A binder for this bacterial DUF2493 domain-containing protein faces a mixed chemical problem. The site combines a strand edge offering backbone hydrogen bonds with a helix where a large, greasy tryptophan sits among lysines. Covering it means displacing water without leaving polar groups short of partners.

Target: MMHIIIAGSRNFNDYSVVEKEMMNYIGKFIGKLEIEIISGGATGVDALGERFAREHNLPLRIVPADWKTYGRSAGPRRNEQMARMAGTLVAFWDGKSRGTKNMIKMAWKHGLIVKVVNV

Starting minibinder, 64 residues: EGMTEEEFLEFAREAYEELKKRYPNATARLERFPDGNLKFIILKRDDETGKLTLRFELDYRKDR

The two are predicted to dock like this:
């Protein structure tokens, strides 16, 4: 099974970009391999990744940050949790979001295949 | 708005420096396309098996 994190900027909401890039990247495997989408549950790209999973009938796992327990460290902890369960990250990043940069760095640390698209 | 070309190249350099720490034999290339798009790729293969152990791809879309 392929476990793919879709992550990125919280204020990016253009689904057509996510649909196009994800179909270019994995469209040939849909229906042929088991693919699970992993989302951090945030606004923006996370929500678009969840929509992509829903519209293509792919399994979806949402890994929310525990802000009440961990405060400011909740985001990075959730990002590392996702990196530990996945093999691939596709990030839609404006070059500025620190959370998305952290997700990319966690993916590097855990040996994921990483694709970053500027948005 | 996304990254400028300068911001893209700066992050590509940062990515290469970071990944070289973990993968000293990683190689990098920059592909420039006629439409102004860029692609920066860092790769590492295992010297004994040839298997891909690292792939980082950073895509710059000029018209975004």
């Amino acid at each position: 099974m392929m476990h793919i994190i879709i992550a990125g900027s919280r204020n990016f909401n253009d689904y057509s970009v996510v649909e196009k890039e994800m179909m270019n990247y994995i469209g040939k495997f849909i229906g042929k391999l088991e693919i699970e989408i992993i989302s951090g549950g945030a606004t923006g790209v996370d929500a678009l990744g969840e929509r992509f999973a829903r519209e293509h009938n792919l399994p979806l796992r949402i890994v929310p940050a525990d802000w009440k327990t961990y405060g400011r460290s909740a985001g990075p902890r959730r990002n590392e949790q996702m990196a530990r369960m996945a093999g691939t990250l596709v990030a839609f990043w404006d070059g500025k979001s620190r959370g998305t940069k952290n997700m990319i760095k966690m993916a590097w640390k855990h040996g994921l295949i990483v694709k970053v698209v500027n948005v | 708005e996304g990254m400028t070309e300068e911001e893209f190249l700066e992050f590509a350099r940062e990515a290469y420096e970071e990944l070289k720490k973990r993968y000293p034999n990683a190689t990098a290339r920059l592909e420039r396309f006629p439409d102004g798009n860029l692609k920066f790729i860092i790769l590492k293969r295992d010297d004994e098996t040839g298997k891909l152990t690292l792939r980082f791809e950073l895509d710059y879309r000029k018209d975004r």

The binder lays its third strand along target Val114 to Asn118 and its first helix over target Trp108. All structures and effects here come from computational prediction, not measurement. Each design is compared with the parent sequence, meaning the best so far.

## Design 1: E1I and G2F

At the binder's N-terminus, Glu1 grazes target Val119 and Gly2 shares a backbone hydrogen bond with it. Do E1I and G2F make the binder stickier?

Prediction: No, less sticky. The complex cannot be modelled reliably, so the cause is unclear, though glycine's flexibility may matter.

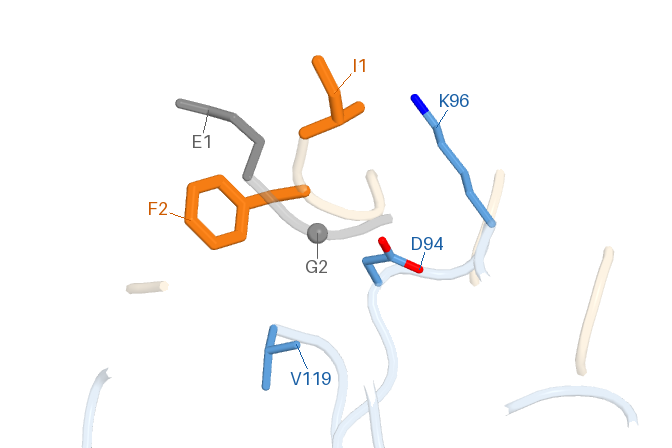
G2F and E1I, with old side chains gray, new ones orange, and target Asp94, Lys96 and Val119 blue. These views use one predicted model apiece and draw its polar contacts as dashes; a bond that most other predictions lack is treated as absent in the text.

## Design 2: L19N

Leu19, in the binder's first helix, rests against target Trp108. Is binding lower or higher after L19N?

Prediction: Much higher, and this becomes the parent sequence. Asn19 only brushes the ring, but binder Met3 now meets target Trp93, and binder Arg22 reaches target Gly111 and the Lys109 backbone. The benefit may therefore be indirect.

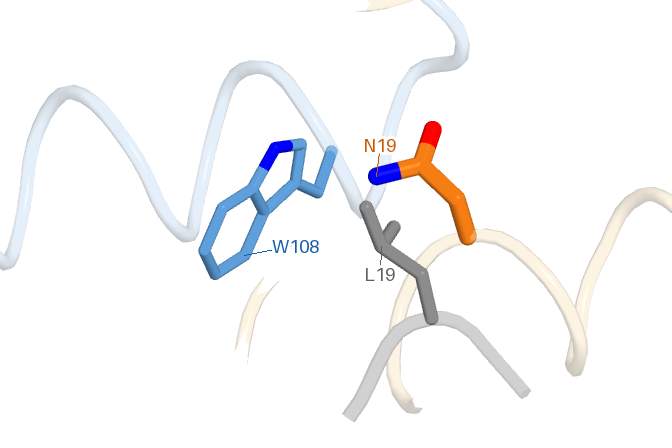
L19N beside target Trp108.

## Design 3: F11R and E57Y

The binder's helical Phe11 nestles against target Trp93, Ile104 and Trp108. Its strand residue Glu57 pairs with the target backbone and forms a salt bridge to Lys115. Does the F11R, E57Y design bind more poorly than the parent sequence?

Prediction: Yes, far more poorly, with no dependable binding arrangement. Putting charge in a greasy patch and removing a salt bridge could each be responsible.

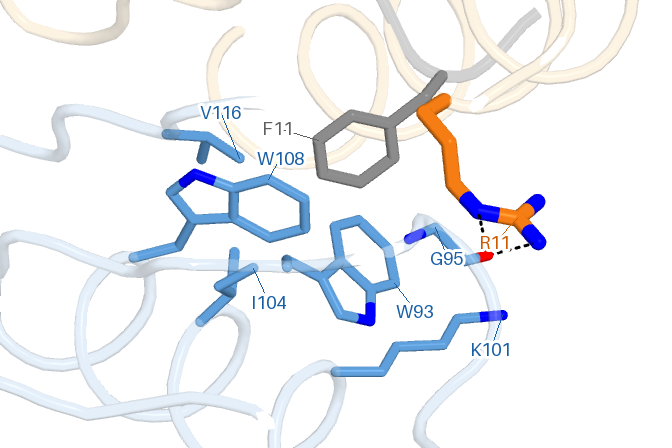
F11R among target residues including Trp93, Ile104 and Trp108.

## Design 4: N19F and E57V

Binder Asn19 skims target Trp108, while binder Glu57 offsets the charge of target Lys115. How do N19F and E57V affect the bound state?

Prediction: It is greatly destabilised. Phe19 contacts the tryptophan and Val57 keeps the backbone pairing, but the salt bridge disappears. That loss, phenylalanine's bulk, or both may be the cause.

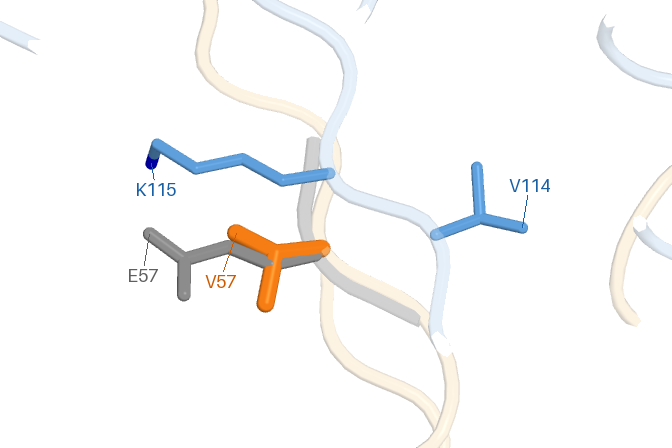
E57V beside target Val114 and Lys115.

## Design 5: R22H and D59T

The binder's helical Arg22 hydrogen-bonds to the target's Lys109 backbone. Its strand residue Asp59 forms a salt bridge with target Lys115, near Glu21. Do R22H and D59T make it stickier?

Prediction: No, less sticky. His22 merely grazes target Trp108, and Thr59 retains only backbone pairing. Either lost polar interaction could matter.

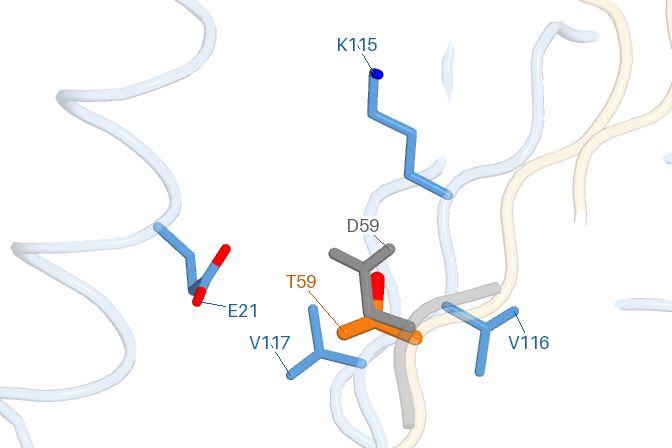
D59T with target Glu21, Lys115, Val116 and Val117.

## Design 6: R55I

Arg55, on the binder's third strand, hydrogen-bonds to the backbones of target Gly111 and Val114. Does R55I lower or raise binding?

Prediction: Neither; it is essentially the same, and the parent sequence stays. Ile55 keeps only the backbone pairing with Val114, suggesting that the arginine side chain is dispensable.

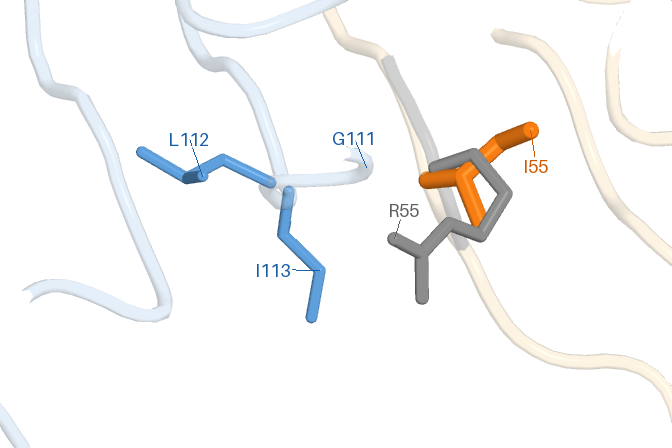
R55I near target Gly111, Leu112 and Ile113.

## Design 7: L58M

On the same binder strand, Leu58 leans on target Val116. Does the L58M design bind more poorly than the parent sequence?

Prediction: No, more strongly, and L58M is carried forward. Met58 touches the same valine, binder Phe11 gains contact with target Lys101, and binder Asp59 loses both its backbone pairing and its proximity to the like-charged target Glu21. Flexible methionine may let the interface settle differently.

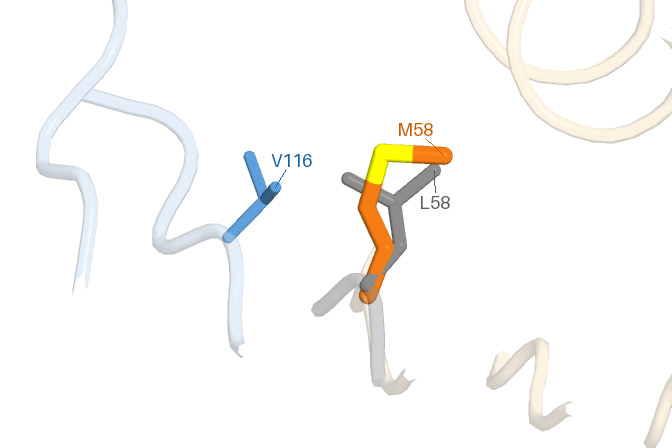
L58M beside target Val116.

## Design 8: F56E

The binder's strand residue Phe56 lies against target Trp108, Val114 and Val116. What does F56E do to the bound state?

Prediction: It destabilises it severely. Glu56 hydrogen-bonds to the tryptophan but loses Val116. That bond probably cannot repay the cost of burying a carboxylate among hydrophobic groups.

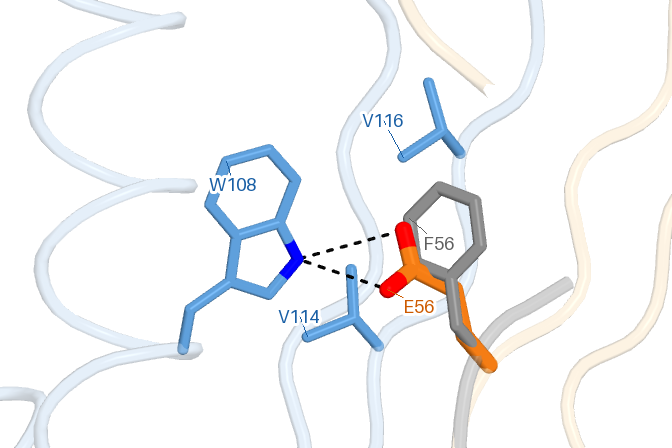
F56E with target Trp108, Val114 and Val116.

## Design 9: A15K

Ala15, in the binder's first helix, presses against target Trp108. Is the binder stickier with A15K?

Prediction: No, far less sticky. Lys15 hardly meets the ring, binder Phe11 loses it, and binder Glu14 loses its salt bridge to target Lys105. A long, charged side chain seems to disturb the helix's fit.

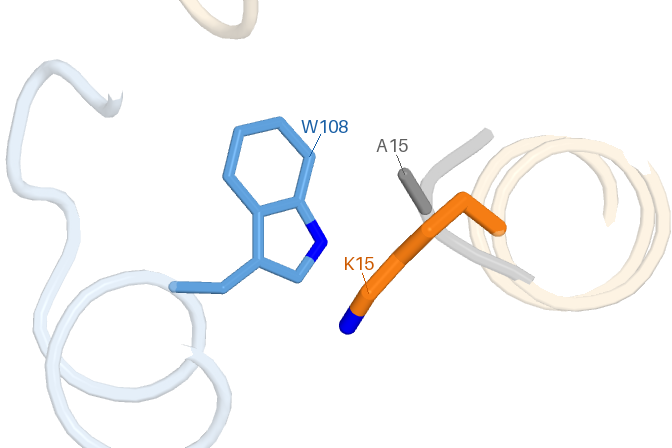
A15K beside target Trp108.

## Design 10: E14W and R22M

On that binder helix, Glu14 forms salt bridges with target Lys101 and Lys105, and Arg22 contacts target Lys109 and Gly111. Is binding lower or higher after E14W and R22M?

Prediction: Much lower, with no trustworthy model of the complex. Both mutations remove charged groups that had partners, a plausible cost that cannot be divided between them.

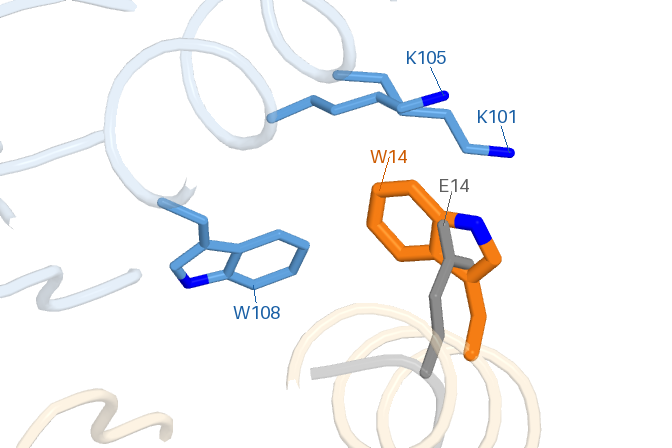
E14W with target Lys101, Lys105 and Trp108.

## Design 11: R55I and D59R

Binder Arg55 bonds to the target backbone, while binder Asp59 now only skims target Lys115, Val116 and Asn118. Do R55I and D59R weaken binding?

Prediction: Yes. Arg59 restores backbone pairing and forms a salt bridge with target Glu21, but sits near the positive Lys115. Since R55I alone is neutral in an earlier parent sequence, repulsion at Arg59 is the likelier cause.

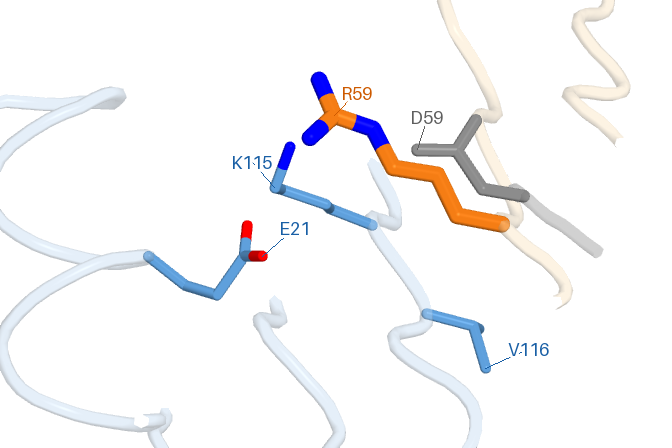
D59R with target Glu21, Lys115 and Val116.

## Design 12: G2S

In the binder's opening loop, Gly2 now makes a backbone hydrogen bond to target Lys96. How does G2S affect the bound state?

Prediction: Its stability is about unchanged, and the mutation is not kept. Ser2 finds no lasting partner, so that bond probably contributes little.

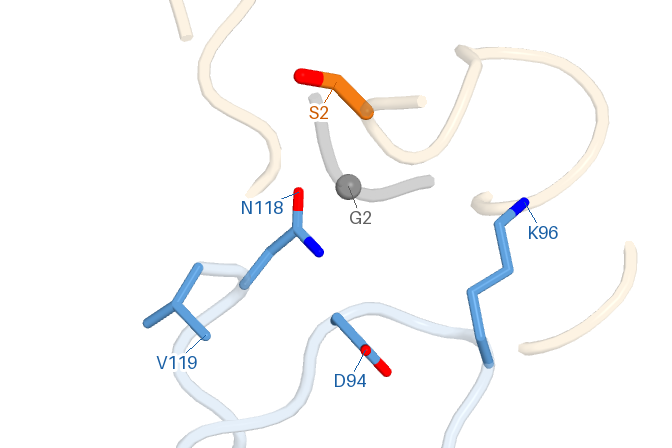
G2S with target Asp94, Lys96, Asn118 and Val119.

## Design 13: D59N

The binder's strand residue Asp59 lies loosely beside target Lys115. Does D59N make the binder stickier?

Prediction: No, less sticky. Asn59 still grazes target Val116 and Asn118, but not Lys115. Asparagine is similar in size but neutral, suggesting that negative charge helps even without a steady salt bridge.

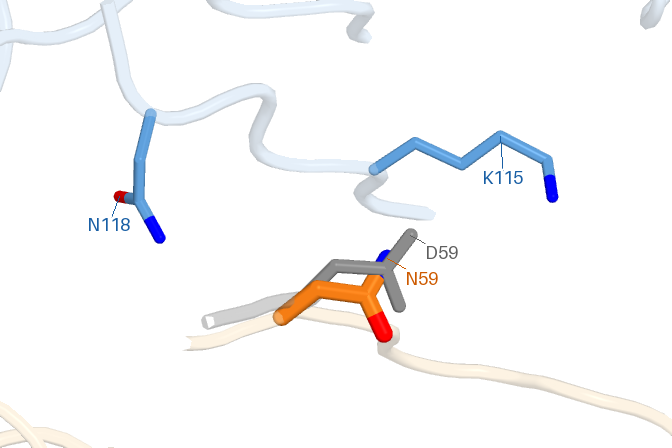
D59N near target Lys115 and Asn118.

## Design 14: R64Q

The binder's C-terminal Arg64 hydrogen-bonds to the backbone of target Asn118. Is binding lower or higher after R64Q?

Prediction: Essentially the same, so the parent sequence stands. Gln64 has no persistent target contact, implying that the original bond adds little.

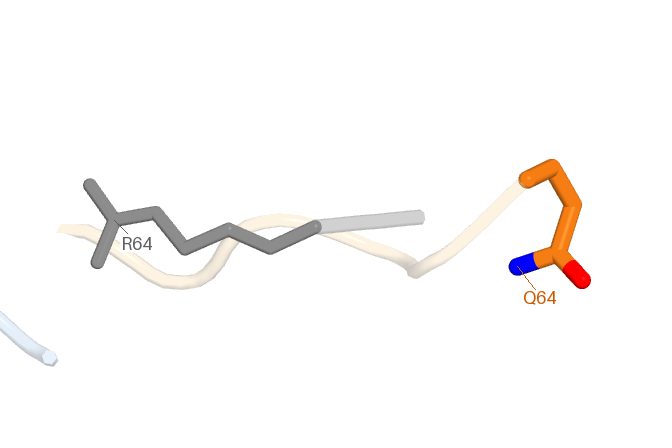
R64Q, with the old binder overlaid on the new pose and no target residue near enough to draw.

## Design 15: N19I and Y60I

The binder's helical Asn19 brushes target Trp108, while its strand residue Tyr60 has no regular target partner. Do N19I and Y60I weaken binding?

Prediction: No, they strengthen it, and both join the parent sequence. Ile19 rests on the tryptophan, Ile60 grazes target Asn118, and binder Arg64 gains target Val117 and a salt bridge to Glu21. Better packing or the tail's new contacts may help, but neither mutation can be credited alone.

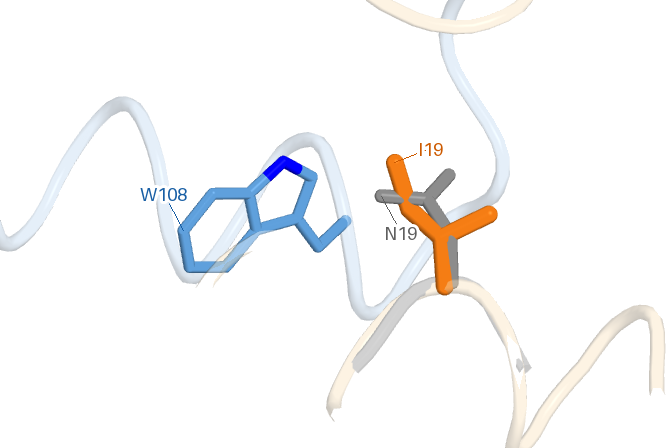
N19I beside target Trp108.

## Design 16: F11M and L54G

Binder Phe11 contacts target Trp93, Lys101, Ile104 and Trp108, while binder Leu54 just reaches target Ile113. What do F11M and L54G do to the bound state?

Prediction: They greatly destabilise it, leaving the binder's placement uncertain. Losing the aromatic ring could spoil packing, and glycine could loosen the third strand.

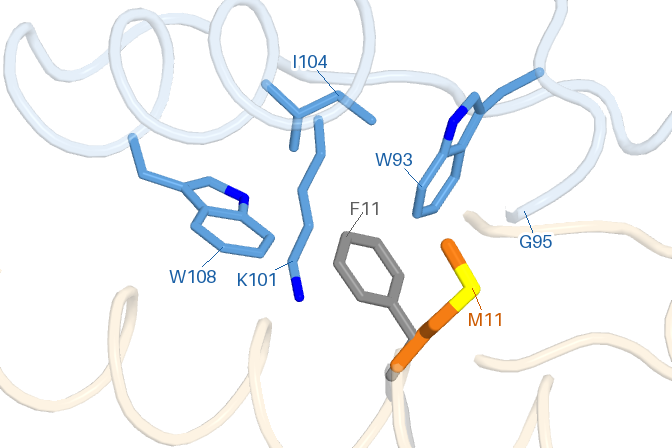
F11M overlaid on the earlier design's pose, with target residues including Trp93, Ile104 and Trp108.

## Design 17: A15I

Binder Ala15 offers target Trp108 just a methyl group. Does A15I make the binder stickier?

Prediction: No, far less sticky. Ile15 touches the ring, but binder Phe11 loses it, as with A15K. Size, more than charge, seems to be the shared problem.

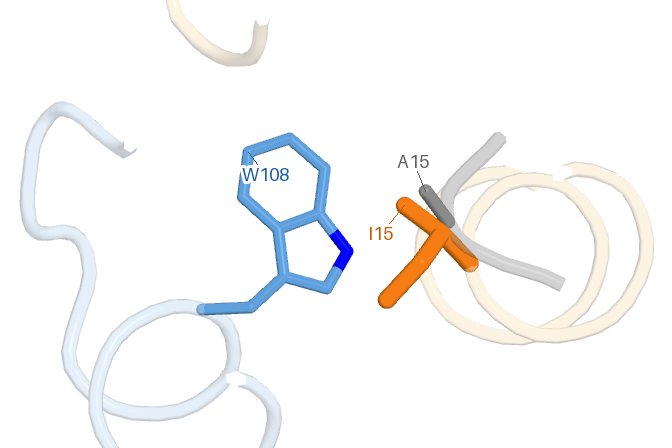
A15I beside target Trp108.

## What this target wants

The best sequence is design 15, which differs from the start by L19I, L58M and Y60I. It is predicted to bind far better, with a confidently modelled interface.

Final sequence: EGMTEEEFLEFAREAYEEIKKRYPNATARLERFPDGNLKFIILKRDDETGKLTLRFEMDIRKDR

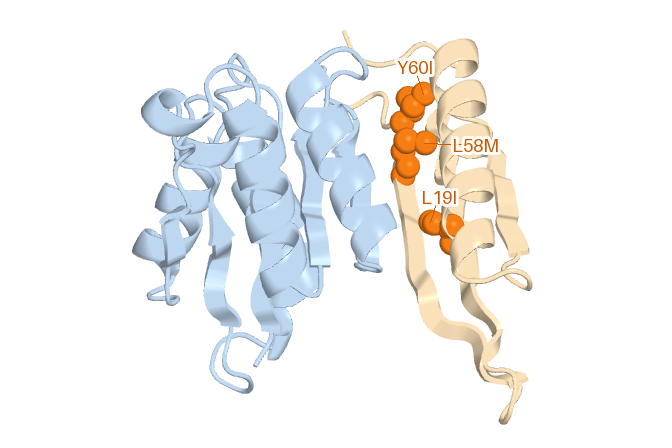
The final complex, with the target pale blue, the binder pale orange and side chains changed from the start as orange spheres.

The predictions favor a close hydrophobic fit around target Trp108, with phenylalanine at binder position 56, probably another at 11, and a small residue at 15. Position 19 is less clear-cut: asparagine beats leucine, yet isoleucine together with Ile60 does better still.

Along the target's strand edge, they favor backbone pairing through binder positions 55 and 57, methionine at 58 and negative charge at 59. Binder Glu14 and Glu57, which pair with target lysines, and Arg22 look worth keeping, although each is changed only alongside another mutation. Binder positions 2, 55 and 64 tolerate the single substitutions tried. The main things to avoid are bulk at 15, charge in the aromatic cluster, and loss of the acids facing the target's lysines.